# Minibinder design against a streptococcal DUF1801 protein

The target was a DUF1801 domain-containing protein from an unclassified Streptococcus; the sequence used may cover just one domain.

Target sequence: MAENKFAPTGQAVEEVFQSIKSVKKQADADLLLELYTSISQENPLVWYPGIIGFGETEYRLDSGRTGLTPRLAFAPRQTTFCLYFDPSFLEEQVSLLNSLGKYKTGKGCVYINKLADIDLDVLQELLKQSL

Starting minibinder, 85 residues: SNFDYKGINFVEFDPEVAEHFVKVARQFVKDFALQGKDKVVKILEELIEKLVKTLKNIKDEKSKEKAQQLMDEIFAIIRAELLKQ

This is the structural model for those sequences.
Amino acid sequence: MAENKFAPTGQAVEEVFQSIKSVKKQADADLLLELYTSISQENPLVWYPGIIGFGETEYRLDSGRTGLTPRLAFAPRQTTFCLYFDPSFLEEQVSLLNSLGKYKTGKGCVYINKLADIDLDVLQELLKQSL
Amino acid sequence: SNFDYKGINFVEFDPEVAEHFVKVARQFVKDFALQGKDKVVKILEELIEKLVKTLKNIKDEKSKEKAQQLMDEIFAIIRAELLKQ
């Protein structure tokens, strides 16, 4: 019954981080890992496609198809971090987002280039309230 | 059309095409919202699988970065659709 492609892969988190060429980006990824782990109280897992996930949320489609998606997640990439959030939560958090720093938004995600561009206390509060 | 999601040719991938693709994917979700969550999710899953298979064949680092950004944006759209009530 588990036909969902978006699932834990068993890949080591270290493999994902070591694929990043920038040592500074790897250091930022380590800090994000610690922050997300502390806030979620969940062990990090690598989810397809190369996403660091913390915890699980169940979904159900109209067809009756069910599956899991991470409760909190981020994707470390060569030049950006993609921070996943519920779109409706982001719409409610205009004040915190205005204090976050330098970022771009997509539907259900916040993109940052580096942690130095943002206020980590604001990110911590966003993550705590998204739970 | 060159942007038919089933006929996408990533051998000629470039960053401007990737940015256009993100816009098309977002518009696709809006246009197909009335067709049901299952259909939208299935189509976007097929697209992201094609992108994942193609990523290892992209040699230009700027193009690879844009393809990863497209992949992440599509995943965020899929996750948002999955979590809708």
């Amino acid at each position: 019954m588990a036909e969902n492609k978006f699932a834990p892969t068993g890949q080591a988190v270290e493999e994902v981080f070591q694929s990043i060429k920038s040592v500074k980006k790897q250091a930022d990824a380590d800090l994000l890992l610690e922050l997300y782990t502390s806030i979620s109280q969940e062990n990090p897992l690598v989810w397809y496609p190369g996403i660091i996930g913390f915890g699980e949320t169940e979904y159900r489609l109209d067809s009756g198809r069910t599956g899991l998606t991470p409760r909190l997640a981020f994707a470390p990439r060569q030049t950006t971090f993609c921070l996943y959030f519920d779109p409706s939560f982001l719409e409610e958090q205009v004040s915190l987002l205005n204090s976050l720093g330098k970022y771009k938004t997509g539907k259900g995600c916040v993109y940052i280039n580096k942690l130095a561009d943002i206020d980590l206390d604001v990110l911590q509060e966003l993550l705590k309230q998204s739970l | 059309s060159n942007f038919d999601y089933k006929g996408i040719n990533f051998v000629e991938f470039d960053p401007e095409v990737a940015e256009h693709f993100v816009k098309v994917a977002r518009q696709f979700v809006k246009d197909f919202a009335l067709q049901g969550k299952d259909k939208v999710v299935k189509i976007l899953e097929e697209l992201i699988e094609k992108l994942v298979k193609t990523l290892k064949n992209i040699k230009d680092e700027k193009s690879k970065e844009k393809a990863q950004q497209l992949m992440d944006e599509i995943f965020a759209i899929i996750r948002a659709e999955l979590l809708k009530q």

The target's site combined hydrophobic residues (F6, P49, I51, Y59, Y84) with polar ones (K5, S63, R77), and the binder initially met it with helices 2 and 3. All structures and outcomes here are model predictions, untested by experiment. Each round edited the working design, the best so far, and was compared with it.

## Round 1: E45F and E73Y

With E45F in helix 2 and E73Y in helix 3, predicted affinity decreased. F45 still lay against target F6 and added target N4, but binder I48 and I78 lost contact with F6. Y73 gave up the glutamate's hydrogen bond to target Y111. Either loss could have mattered.

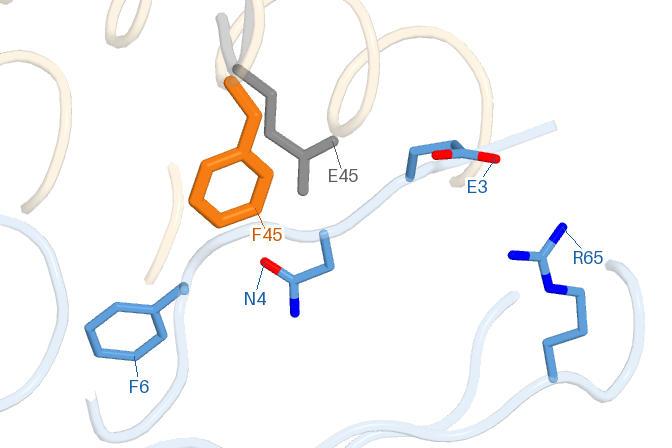
E45F, with the old side chain gray, the new one orange, and target E3, N4, F6 and R65 blue. These views use one predicted model apiece and draw its polar contacts as dashes; only those that persist from model to model count as bonds in the text.

## Round 2: E45A and A80S

The calculation disfavored E45A paired with A80S in helix 3. A45 touched target K5 and F6, and S80 stayed against target P87. The contacts offered no clear explanation, though removing an acid near a lysine may have cost some attraction.

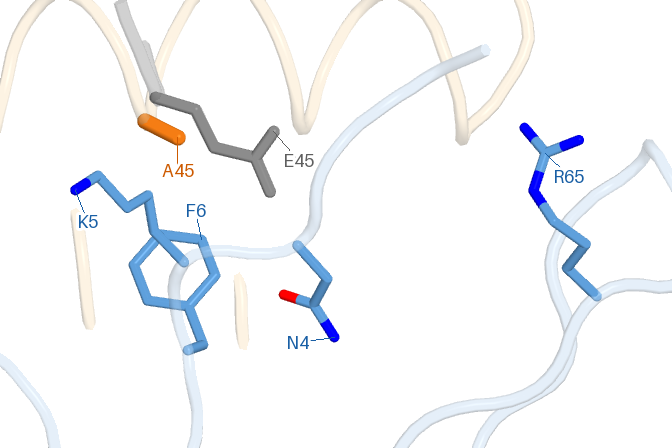
E45A beside target N4, K5, F6 and R65.

## Round 3: E73Y and L82F

The modelled interface deteriorated sharply with E73Y and L82F, both in helix 3. No reliable binding arrangement emerged. E73 had hydrogen-bonded to target Y111 and L82 had rested on target Y59; larger rings may have fitted poorly at either place.

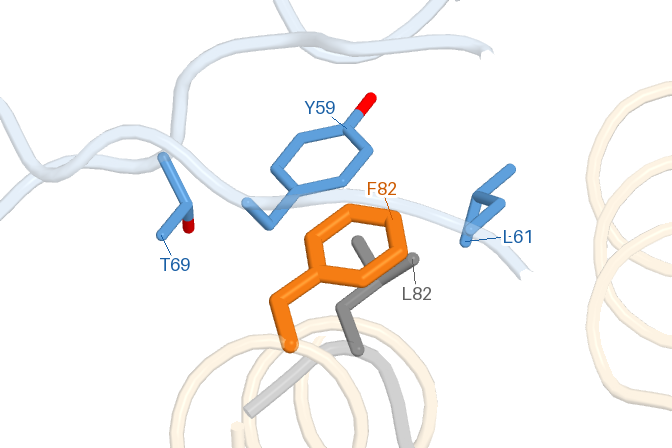
L82F with target Y59, L61 and T69.

## Round 4: D38H and D72K

D38H in helix 2 and D72K in helix 3 were expected to give a much weaker binder, which could not be placed with confidence. D38 had hydrogen-bonded to target D62 and S63, while D72 had formed a salt bridge with target R77. Lysine plausibly turned that attraction into repulsion, though its effect was not isolated.

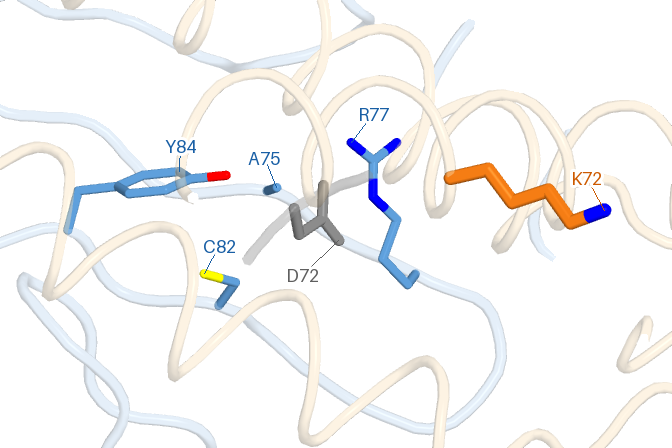
D72K laid onto the earlier design's pose, with target A75, R77, C82 and Y84.

## Round 5: L82V and K84H

The modelled interaction got weaker with L82V and K84H, at the end of helix 3. The smaller V82 still reached target Y59, and H84 grazed target S88, whereas lysine had had no steady partner. These contacts did not explain the decline.

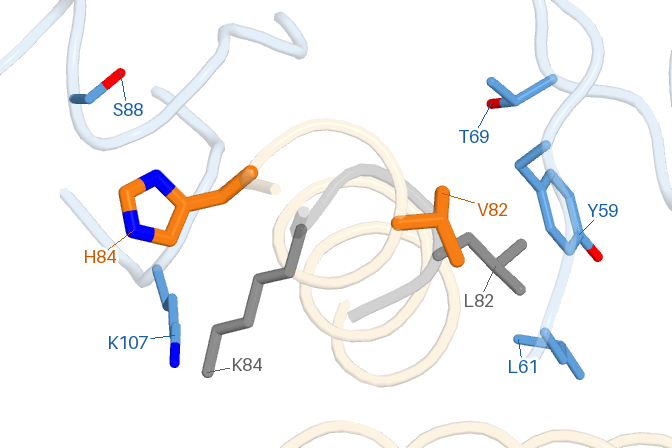
L82V and K84H with target Y59, L61, T69, S88 and K107.

## Round 6: V29W and D72W

Predicted affinity fell when V29W in helix 1 accompanied D72W. Position 29 made no steady target contact in either form. W72 spread across target I51, A75, R77 and C82, but the added packing may not have repaid the lost salt bridge.

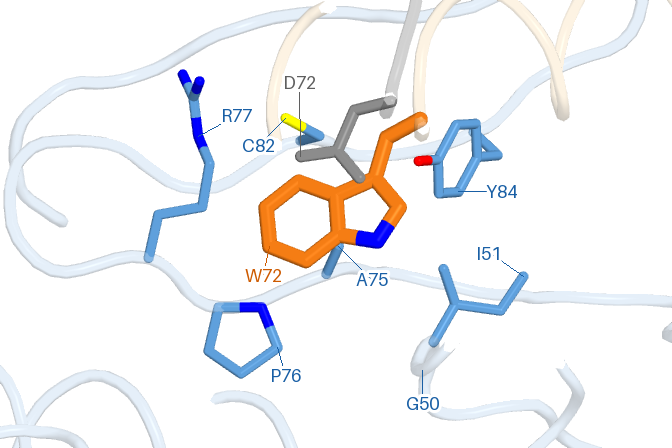
D72W among target I51, A75, R77, C82 and Y84.

## Round 7: R26Q and V52F

R26Q in helix 1 and V52F in helix 2 were disfavored by the calculation. Both firmed up marginal contacts, Q26 with target K107 and F52 with target P49, so the contacts left the result unexplained. The starting sequence remained the working design.

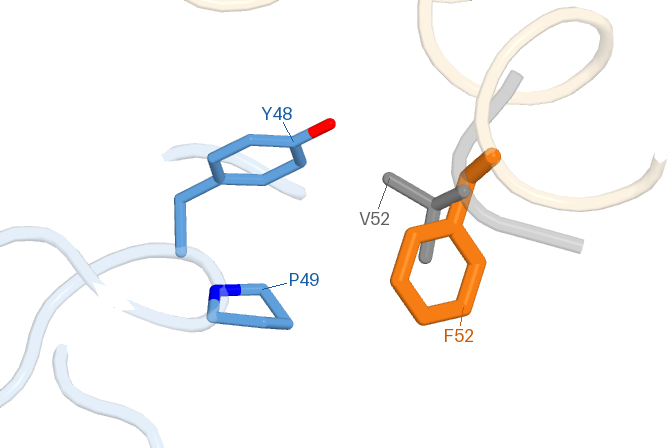
V52F beside target Y48 and P49.

## Round 8: E73K and R79N

Predicted affinity dropped steeply with E73K and R79N in helix 3, and the binder's placement became uncertain. E73 had bonded to target Y111, and R79 to the backbone of target P70 and R71. Lysine cannot accept a hydrogen bond and asparagine lacks arginine's reach, so both links may have failed.

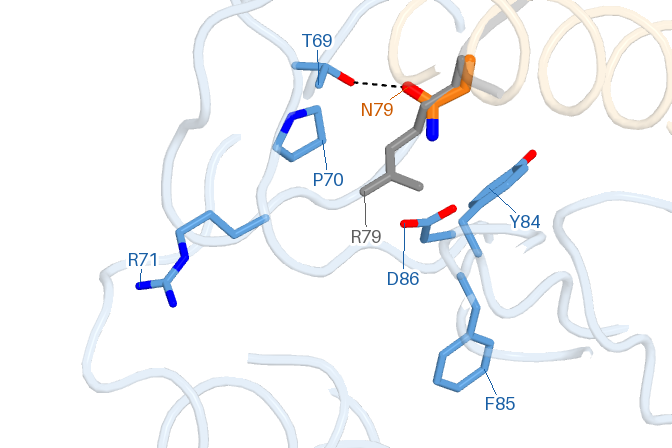
R79N with target T69, P70, R71 and Y84.

## Round 9: F75Y and I78Y

The modelled interface improved greatly with F75Y and I78Y in helix 3, and both entered the working design. Y75 kept target P49, I51 and Y84 but left F6, which Y78 contacted as isoleucine had. Binder E49 also gained target F6, and V52 settled against target P49. An aromatic partner may suit F6 better, although neither edit was tested alone.

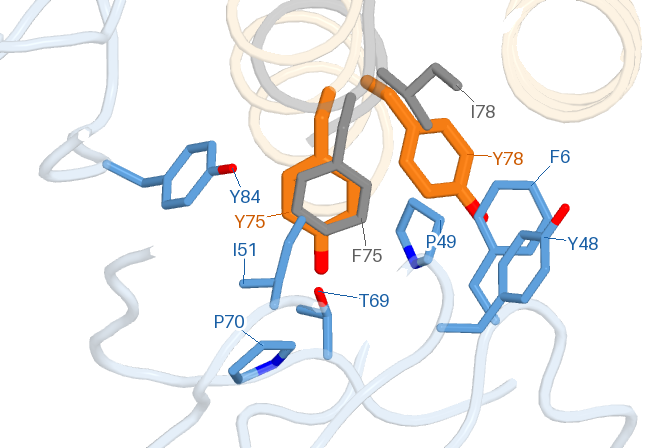
F75Y and I78Y with target F6, P49, I51 and Y84.

## Round 10: E45K and A80L

E45K and A80L left predicted affinity about the same and were not kept. K45 traded a salt bridge with target R65 for a hydrogen bond to target N4, while L80, like alanine, touched target P87. Gains and losses may have cancelled.

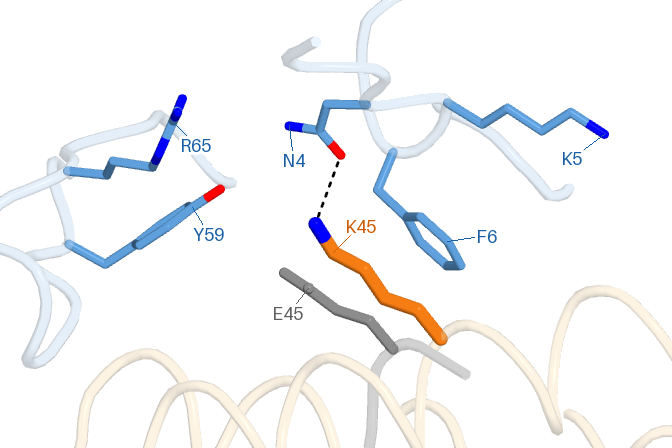
E45K near target N4, K5, F6 and R65.

## Round 11: V52E and L82A

The calculation was essentially indifferent to V52E with L82A, so the working design stood. Position 52 moved from packing against target P49 to hydrogen bonding with target Y48. A82 still touched target Y59, which gained a hydrogen bond from binder Y78, perhaps offsetting the smaller side chain.

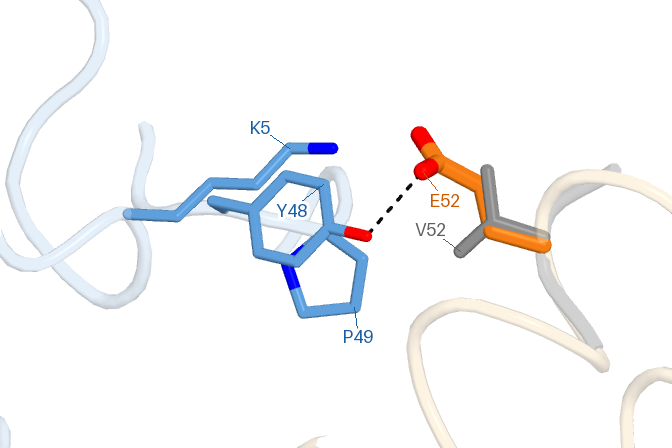
V52E with target K5, Y48 and P49.

## Round 12: E61K and L82D

The modelled interaction hardly changed with E61K and L82D in helix 3, and neither was retained. K61 lost the hydrogen bond to target Q78, and D82 left target Y59 to lie near the like-charged target D86. New hydrogen bonds from binder Y78 and E81 may have compensated.

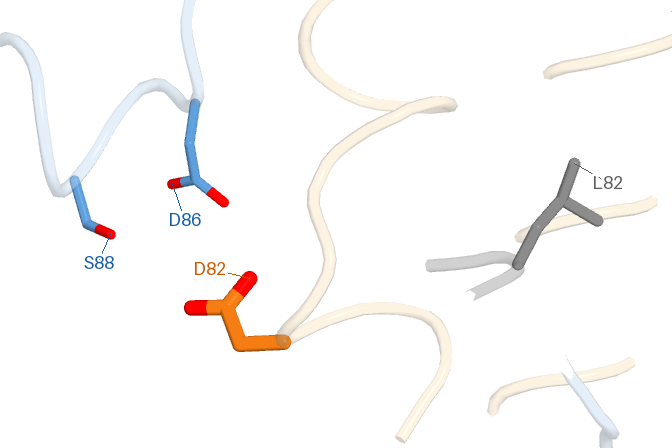
L82D near target D86 and S88, with the old binder laid onto the new pose.

## Round 13: V52E and I58L

Predicted affinity increased greatly with V52E and the loop edit I58L, and both were carried forward. Position 52 lost target P49, and neither new side chain held a steady target contact. Instead the binder shifted: its F3 and Y5 reached target Y48, while its K37 and D38 left target L61. The benefit was probably indirect, through the new pose. V52E had brought no gain alongside L82A, so it could not be credited alone.

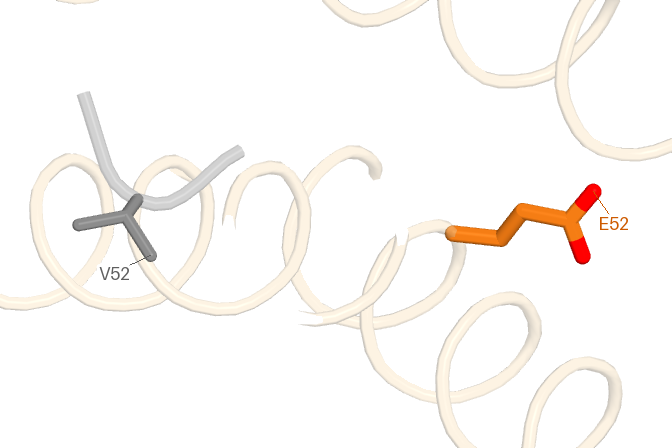
V52E with the old binder laid onto the new pose and no target residue close enough to draw.

## Round 14: L34M and R79H

L34M in helix 1 and R79H made little difference to predicted affinity and were set aside. M34 preserved the contact with target S63. H79 kept the bond to the backbone of target P70 but lost those to target R71 and Y84; added packing against target T69 may have helped balance this.

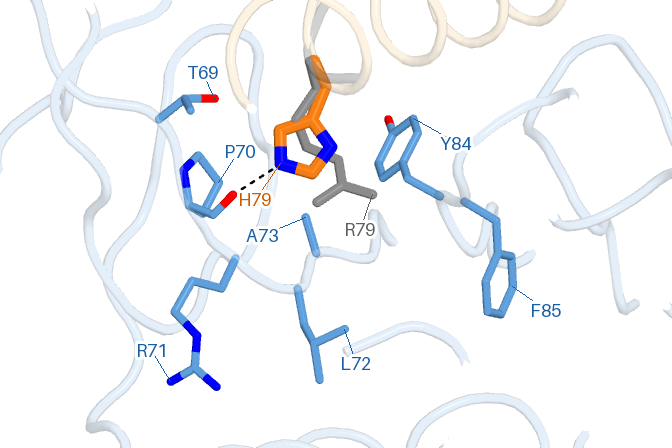
R79H with target T69, P70, R71 and Y84.

## Round 15: N9S and E73K

The calculation strongly disfavored the loop edit N9S combined with E73K. S9 lost the hydrogen bond to target S19. K73 only brushed target Y111, giving up the hydrogen bond there and packing against target G106, K107 and C109. Repulsion from K107 may have contributed.

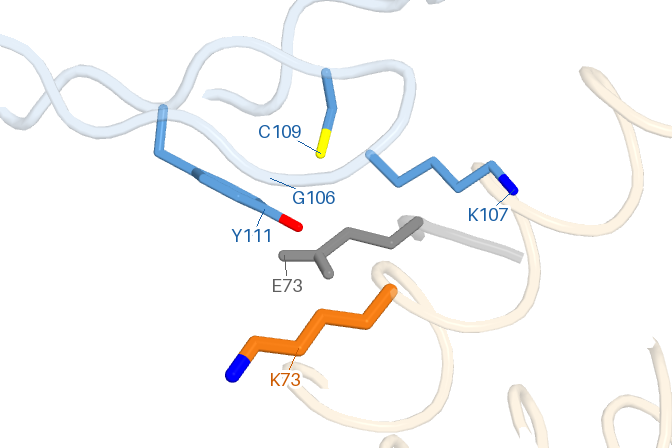
E73K beside target G106, K107, C109 and Y111.

## Round 16: F21M and L34H

With F21M and L34H in helix 1, predicted affinity held roughly level and the working design stayed. M21 retained target P49 and lay against Y48 instead of F6, suggesting that a flexible hydrophobe could serve here. H34 lost target S63 without evident cost.

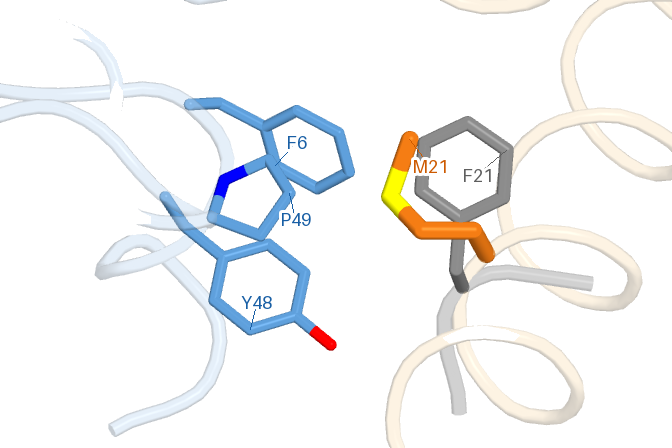
F21M with target F6, Y48 and P49.

## Round 17: N2V and Q27I

N2V in the opening loop and Q27I in helix 1 were neutral in the calculation and were not adopted. V2 lost only glancing contacts with target A2 and E3, and I27 exchanged target R65 for N4. Both positions appeared peripheral.

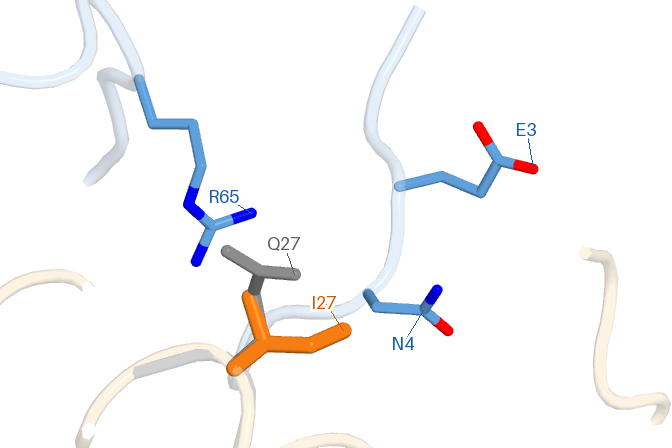
Q27I near target E3, N4 and R65.

## The final design and what the target wants

The best design carried V52E, I58L, F75Y and I78Y. Its interface was confidently modelled, and it was expected to be a far stronger binder than the start.

Final sequence: SNFDYKGINFVEFDPEVAEHFVKVARQFVKDFALQGKDKVVKILEELIEKLEKTLKNLKDEKSKEKAQQLMDEIYAIYRAELLKQ

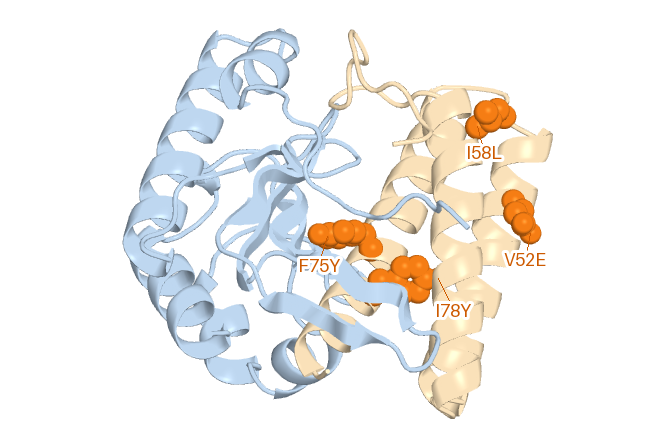
The final complex, with the target pale blue, the binder pale orange and side chains changed from the start as orange spheres.

The predictions favored an aromatic centre on helix 3, with binder Y75 against target F6, I51 and Y84, and binder Y78 against F6. Polar links flanked it: acidic D72 paired with target R77, E73 bonded to target Y111, and R79 donated hydrogen bonds to the target backbone, a role histidine could partly fill. The favored pose, reached with E52 and L58, also brought the binder's opening loop and helix 1 against target F6, S19, Y48 and P49.

Binder positions 2, 21, 27, 34 and 61 tolerated the substitutions tried, while 45, 80 and 82 gave mixed results. Every variant replacing D72 or E73 with lysine or an aromatic residue was disfavored, though each carried a second edit. The predictions therefore favored keeping both acids and the tyrosine pair, and avoiding bulk added merely to make more contacts.